Editing a minibinder against a Legionella hydrogenase expression/formation protein

The target is a hydrogenase expression/formation protein from Legionella.

Target sequence: MNDIRVLGIGSPFGDDQVGWHVVNLLKQQIGPDSGQLLITACDRPGTRILELMRSADKVFLIDAVMTGAPAGTLHYLKNEEIISFTNGLSTHGIGIIDAIEIGKALNELPKQIILYGIEIENVSKDFKLSKTLRRSIEETVDGLVKEIHDLLKIPK

Starting binder: SEQEELDKAQKIIIKIGDKYQDKIEDSDNLEEKLEAAKKYMEELDELIKGYPGGPEHPELKRILREVKEEADKYYKEEREKLKKEKKK

The two are predicted to dock like this:
């Protein structure tokens, strides 16, 4: 596996920053991008996320979700599960699902897609990230570090 | 590039948010919250001005202005709450 991408999806506003916080902390723990690993933030990409995912071996999507579960709840979804999960998502997930459906129709999806969905309460109550999400961010980063280390030990 | 400006913007937003988070989120004192929000906006203004003039960093400046506009909305709402408390 030679092309691994971690895409922290978010916006500048409140809890919608959570994907950005994850990739920022992940970069601090793993180090900068390499020839095998891209870690980057995305600002409200909508369907443009397909351009960032296209032809990768594995893509990790990190995004805020609003399903009615308690804030900080972590969701881990593979491939087709991401589409089925959308029944409970807020407007934050629509671009990802459209991108997956378009990429599927065009046969341009990466070989594997993982969504780390982090439950948030509300995007408009505060202009900064809620402290209640700090543990969930750390847990998501811990999971990503473990998965990325396992993937990078695989011989070319 | 737009992606490089986004990478800088998200780091800036996280850093400044962390700097003021405890005073804004945890304080029971409205005056402390207002002062923290004001300093947050001032720091964003300095960063917006400190990037070289012209269109060289348009996405970075746009994003920082969006964050500042949200903080300004918060500041105005909390300032109204303080005015109501002082009428008592």
């Amino acid at each position: 596996m030679n092309d691994i991408r971690v895409l922290g999806i978010g916006s500048p506003f409140g809890d919608d920053q959570v994907g950005w916080h994850v990739v920022n902390l992940l970069k601090q723990q793993i180090g900068p991008d390499s020839g095998q690993l891209l870690i980057t933030a995305c600002d409200r990409p909508g369907t443009r996320i397909l351009e960032l995912m296209r032809s990768a071996d594995k893509v990790f999507l990190i995004d805020a979700v609003m399903t009615g579960a308690p804030a900080g709840t972590l969701h881990y979804l593979k491939n087709e599960e991401i589409i089925s999960f959308t029944n409970g998502l807020s407007t934050h997930g629509i671009g990802i699902i459209d991108a997956i459906e378009i990429g599927k129709a065009l046969n341009e999806l990466p070989k594997q897609i993982i969504l780390y969905g982090i439950e948030i309460e509300n995007v408009s109550k505060d202009f900064k990230l809620s402290k209640t999400l700090r543990r969930s961010i750390e847990e998501t980063v811990d999971g990503l570090v473990k998965e990325i280390h396992d993937l990078l030990k695989i011989p070319k | 590039s737009e992606q490089e400006e986004l990478d800088k913007a998200q780091k800036i937003i996280i850093k400044i948010g962390d700097k003021y988070q405890d005073k804004i989120e945890d304080s029971d004192n409205l005056e402390e919250k207002l002062e923290a929000a004001k300093k947050y906006m001032e720091e964003l203004d300095e960063l917006i001005k400190g990037y070289p003039g012209g269109p060289e960093h348009p996405e970075l400046k746009r994003i920082l202005r969006e964050v500042k506009e949200e903080a300004d909305k918060y500041y105005k709402e909390e300032r109204e709450k303080l005015k109501k408390e002082k009428k008592k």

All structures here, and all calls on whether an edit strengthens, weakens or maintains binding, are computed rather than measured.

The first candidate is Lys15Asp + Ile63Leu. Binder Lys15, on helix 1, has no steady target contact, while Ile63, on helix 3, rests against target Pro12. The pair is expected to enhance affinity and is carried forward. Leu63 still meets Pro12 and Asp15 finds no steady partner, so the contacts do not explain the gain.

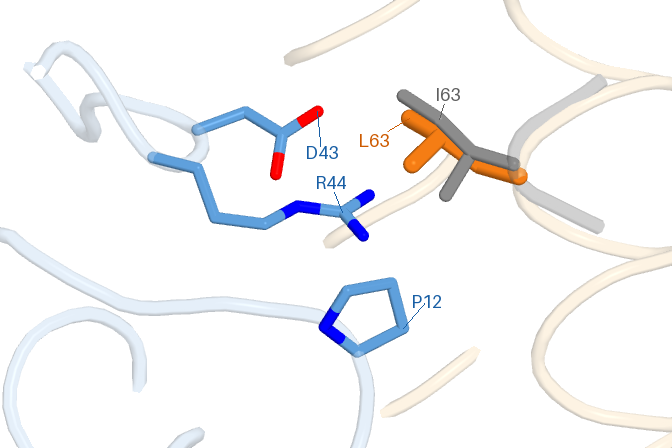
Ile63Leu beside target Pro12, Asp43 and Arg44, with the old side chain gray, the new one orange and target residues blue. The close-ups each come from a single predicted structure, whose polar contacts are dashed; the discussion ignores those that don't recur across predictions.

Next is Ile14Ser + Asp26Glu, both on helix 1. Ile14 lies against target Trp20, His21 and Asn24, and Asp26 forms a salt bridge with target Lys131. Predicted affinity is far lower than for the best design so far. No reliable bound arrangement emerges. Replacing a nonpolar side chain with small, polar serine is a plausible cause, though the edits cannot be separated.

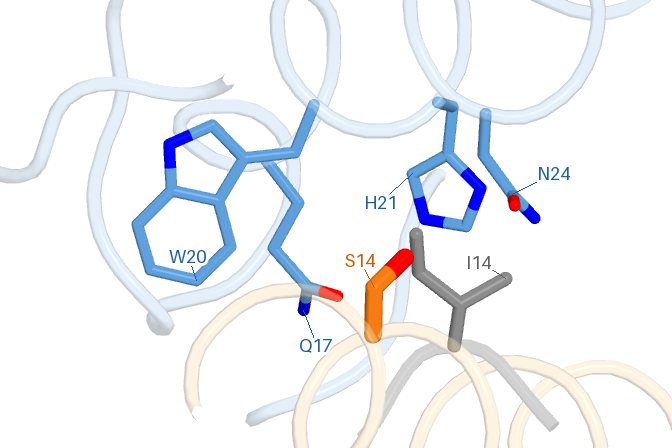
Ile14Ser with target Gln17, Trp20, His21 and Asn24.

Gln10Ile changes a helix 1 residue that touches target Trp20 and Ala41. This edit is expected to enhance affinity greatly, and it is kept. Isoleucine has the same partners, so the gain probably comes from a compact hydrocarbon suiting an indole ring and a methyl group better than a flexible amide does.

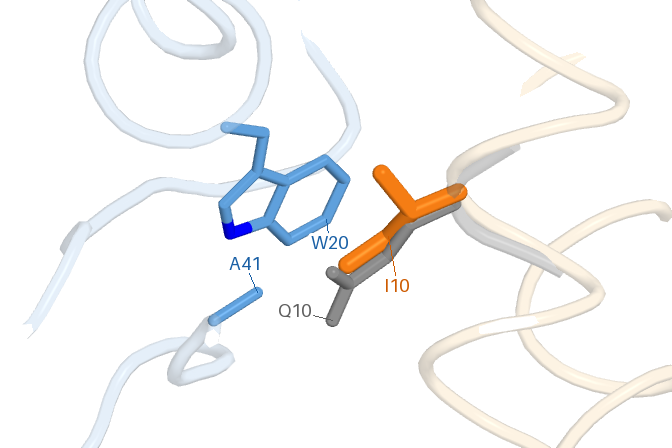
Gln10Ile with target Trp20 and Ala41.

Glu66Pro replaces a helix 3 glutamate that touches target Phe13, pairs with Arg44 and sits near the like charge of Asp43. Predicted affinity is much lower. Proline keeps the Phe13 contact but loses the salt bridge. It also lacks the backbone NH needed for helical hydrogen bonding, so it may unsettle the helix.

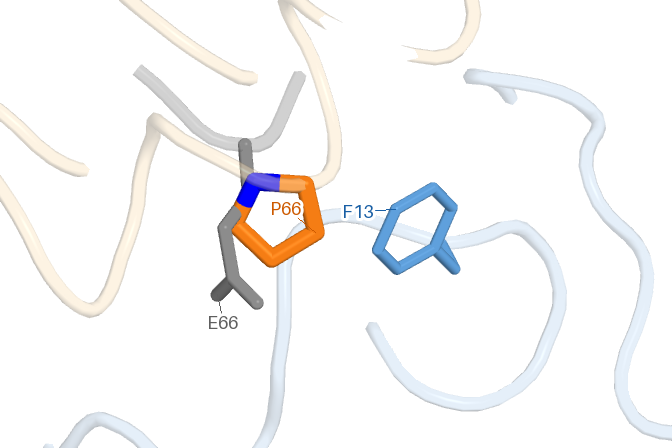
Glu66Pro beside target Phe13, with the old binder laid onto the new pose.

In Leu63Trp + Glu66Val, the outgoing leucine contacts target Pro12 and Trp20, and the glutamate again has its bridge to target Arg44. The combination is expected to reduce affinity sharply. Trp63 reaches target Asp43 as well, and Val66 meets target Pro12 and Phe13, but the bridge disappears and binder Val67 leaves Pro12. Lost charge pairing, crowding by tryptophan or both could be responsible.

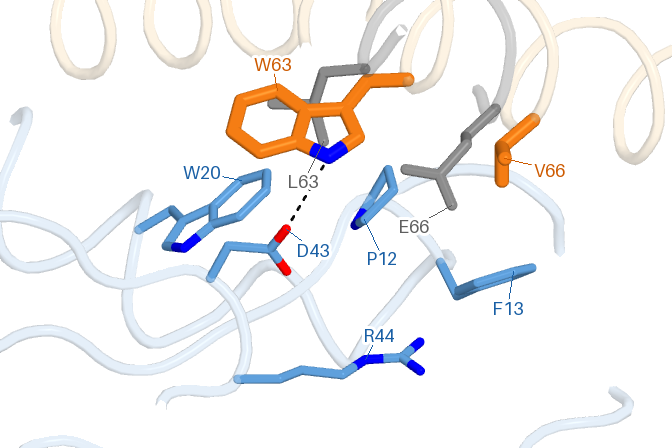
Leu63Trp + Glu66Val with target Pro12, Phe13, Trp20, Asp43 and Arg44.

Leu6Tyr + Ile10Met returns to helix 1, where Leu6 grazes target Asp43 and Ile10 sits on target Trp20 and Ala41. Predicted affinity is far lower. Tyr6 makes no steady contact, while Met10 keeps both partners and extends to Asp43. A long, flexible chain may fit less snugly here, although the tyrosine could share the blame.

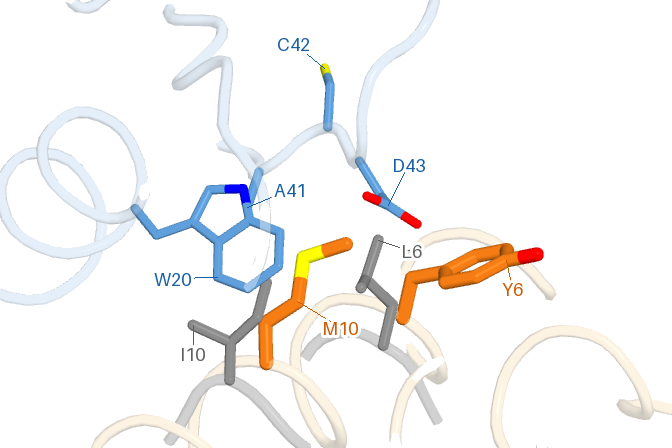
Leu6Tyr + Ile10Met with target Trp20, Ala41, Cys42 and Asp43.

Ile10Val + Glu70Ile alters the same isoleucine along with a helix 3 glutamate that leans on target Phe13. Predicted affinity is about the same, and the best design so far stands. Val10 retains target Trp20 and Ala41, suggesting that a smaller beta-branched residue can serve. Ile70 adds target Pro12 and Phe127, perhaps offset by binder Glu66 and Val67 losing touch with Phe13 and Pro12, respectively.

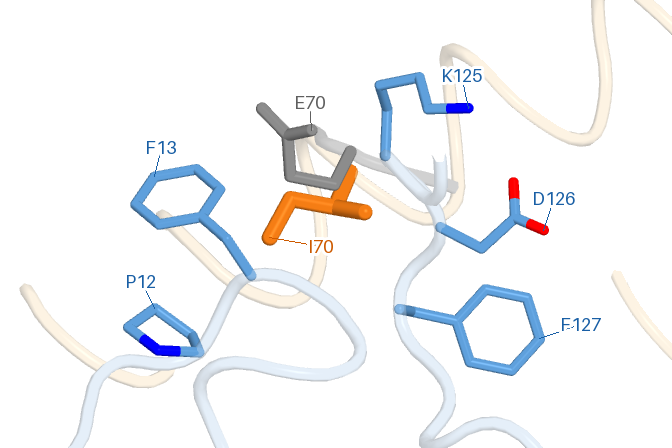
Glu70Ile with target Pro12, Phe13, Lys125, Asp126 and Phe127.

Ile10Lys + Ile14Val changes both binder isoleucines that contact target Trp20. The pair is expected to reduce affinity severely. The binder cannot be placed with confidence, so its new contacts are unknown. Putting a charge against a nonpolar patch is probably costly, and shortening residue 14 may add to that.

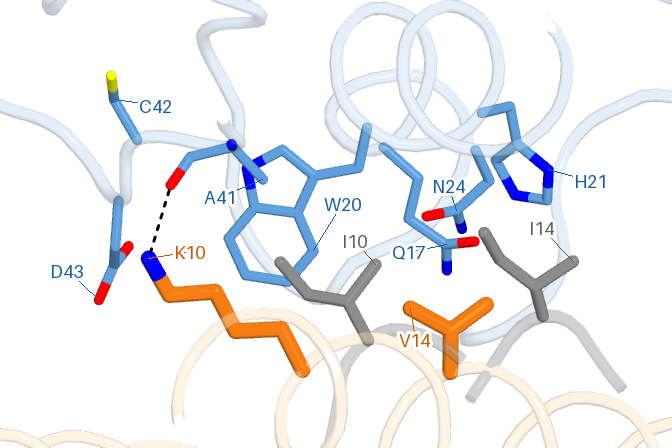
Ile10Lys + Ile14Val with target residues including Trp20, His21, Asn24 and Ala41.

In Ile13Ser + Glu70Val, binder Ile13 on helix 1 has no steady target partner, and Glu70 touches target Phe13. Predicted affinity is essentially unchanged, and neither edit is kept. Val70 spans target Phe13 and Phe127, but binder Leu63 loses target Pro12 and binder Glu66 loses Phe13. The packing seems to be redistributed without improving.

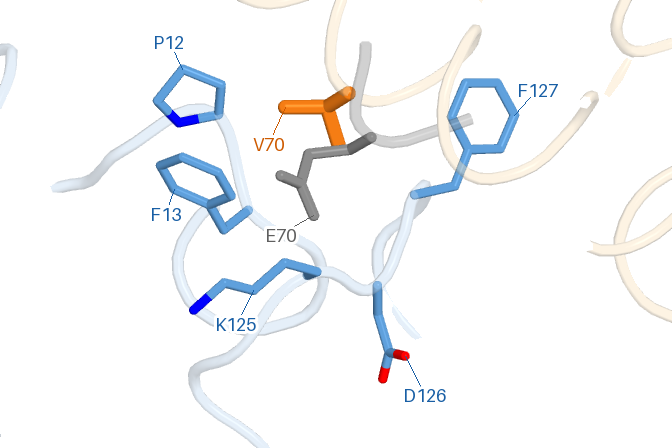
Glu70Val with target Pro12, Phe13, Lys125, Asp126 and Phe127.

Glu66Asp + Val67Thr edits neighbors on helix 3. Glu66 contacts target Phe13 and Arg44, close to Asp43, and Val67 rests on target Pro12. Predicted affinity is higher, and both edits join the best design so far. Asp66 preserves the Phe13 contact and the salt bridge without the close approach to Asp43, while Thr67 only brushes Pro12. Binder Arg62 also gains hydrogen bonds to the backbone of target Asp43 and Arg44. The shorter acid may ease repulsion and let Arg62 settle, but neither edit is tested alone.

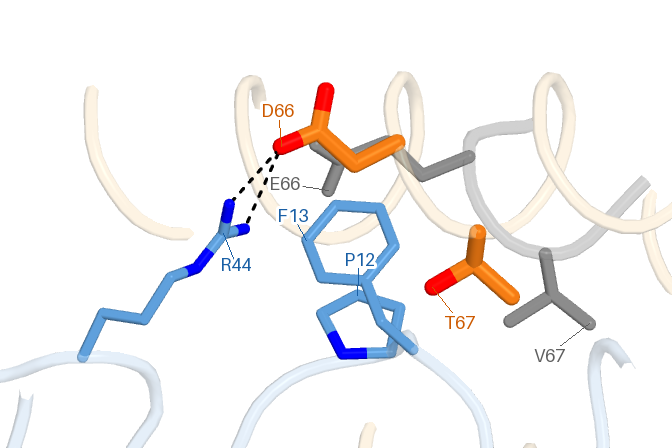
Glu66Asp + Val67Thr with target Pro12, Phe13 and Arg44.

Ile10Phe puts an aromatic ring where isoleucine meets target Trp20 and Ala41. It is expected to reduce affinity greatly. Phe10 additionally reaches target Cys42 and Asp43, yet binder Asp7 trades its hydrogen bond to the Ala41 backbone for one to target Thr40, and binder Arg62 and Asp66 lose some packing. The ring is probably too bulky, shifting the binder even as it touches more of the target.

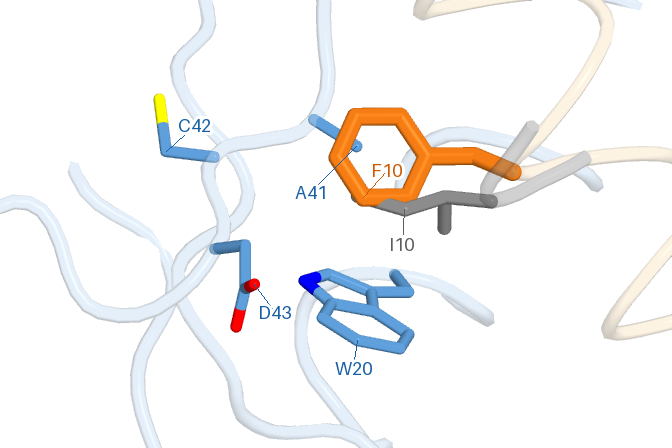
Ile10Phe with target Trp20, Ala41, Cys42 and Asp43.

Glu70Ala trims the glutamate lying against target Phe13. Predicted affinity holds roughly steady, and Glu70 stays. Alanine touches both Phe13 and target Phe127, which suggests that neither length nor charge matters much at this position.

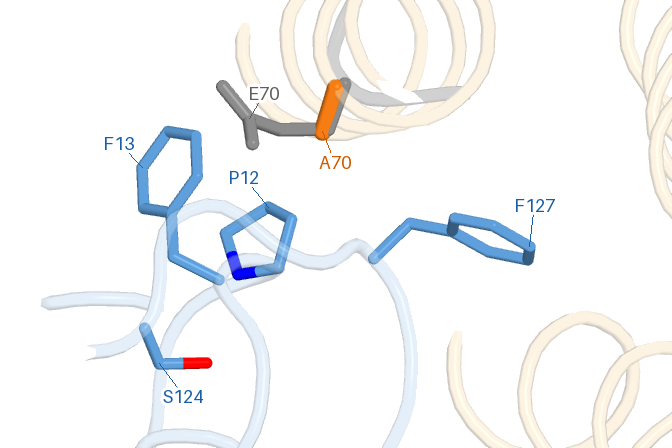
Glu70Ala with target Pro12, Phe13, Ser124 and Phe127.

Asp15Asn neutralizes a helix 1 residue that now just grazes target Asn24. No real change in affinity is expected, and the edit is not adopted. Asparagine makes the same glancing contact, probably too marginal for charge to count.

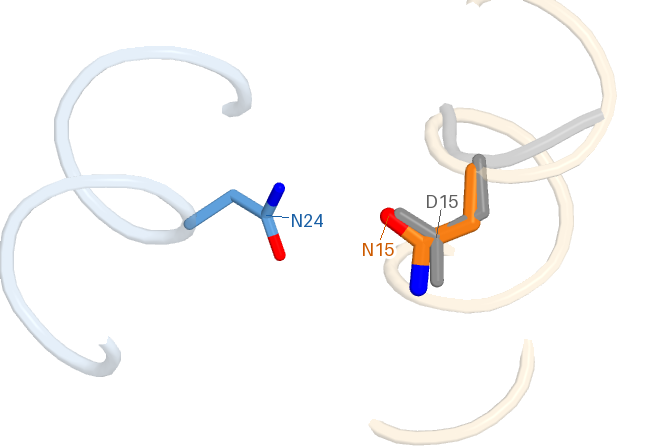
Asp15Asn beside target Asn24.

Lys73Tyr replaces a helix 3 lysine with no steady target contact. Predicted affinity is comparable, so Lys73 remains. Tyrosine also finds no lasting partner, consistent with a position outside the working interface.

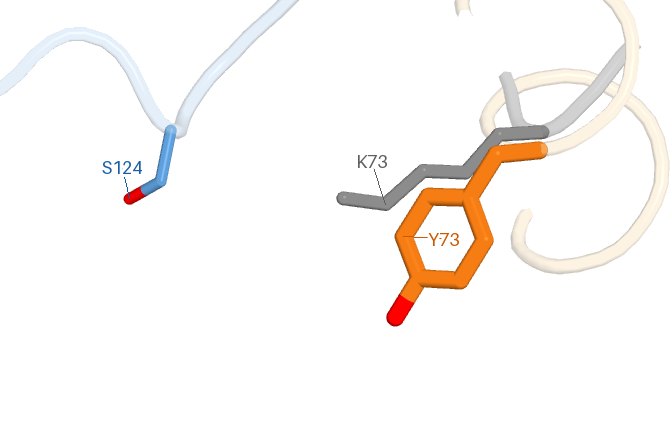
Lys73Tyr beside target Ser124.

Ile10Phe + Ile14Ala enlarges the residue on target Trp20 and Ala41 and shrinks the one on target Trp20, His21 and Asn24. Predicted affinity is far lower. No dependable bound structure results. Phe10 is already unfavorable alone, and alanine offers no rescue, probably because it removes packing without making room where the ring needs it.

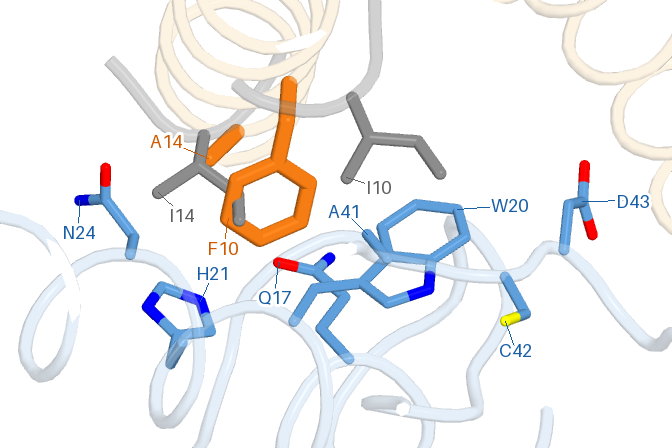
Ile10Phe + Ile14Ala with target residues including Trp20, His21, Asn24 and Ala41.

The best design overall carries Gln10Ile + Lys15Asp + Ile63Leu + Glu66Asp + Val67Thr. Its predicted affinity is far higher than that of the starting binder, and its interface is modelled with confidence.

Final binder: SEQEELDKAIKIIIDIGDKYQDKIEDSDNLEEKLEAAKKYMEELDELIKGYPGGPEHPELKRLLRDTKEEADKYYKEEREKLKKEKKK

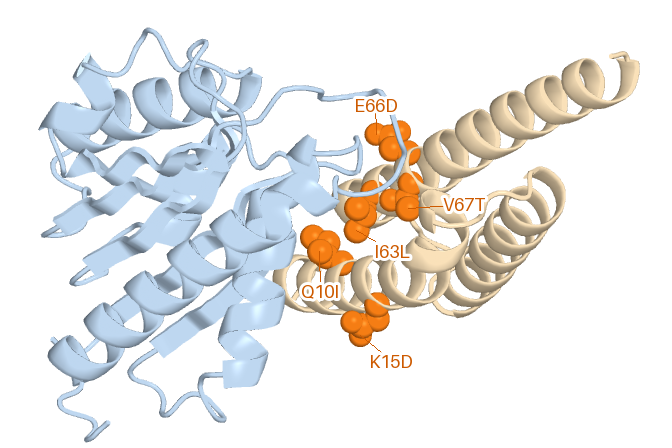
The final complex, with the target pale blue, the binder pale orange and side chains that differ from the start as orange spheres.

Against this target, the predictions most clearly favor medium-sized aliphatic side chains around its Trp20. Binder position 10 does best with isoleucine, with valine apparently tolerated, while Ile14 and Leu63 complete the cluster, though the evidence for those two comes from paired edits. At target Asp43 and Arg44, the favored model supplies complementary charges through binder Arg62 and a short acid at 66, accompanied by Thr67.

The rest of the modelled interface is less tested. Binder Ile24, Tyr40 and Tyr74 surround target Phe127, and binder Gln3 and Gln21 form hydrogen bonds to the target backbone. Salt bridges link binder Asp7 to target Lys27, binder Glu59 to target Arg48, and binder Asp22 and Asp26 to target Lys131.

The predictions disfavor phenylalanine at binder position 10 and proline at 66. They also disfavor the combinations that put methionine or lysine at 10, shrink Ile14, or pair tryptophan at 63 with loss of the acid at 66. Positions 15, 70 and 73 look permissive, and extra nonpolar contact at 70 brings no predicted gain.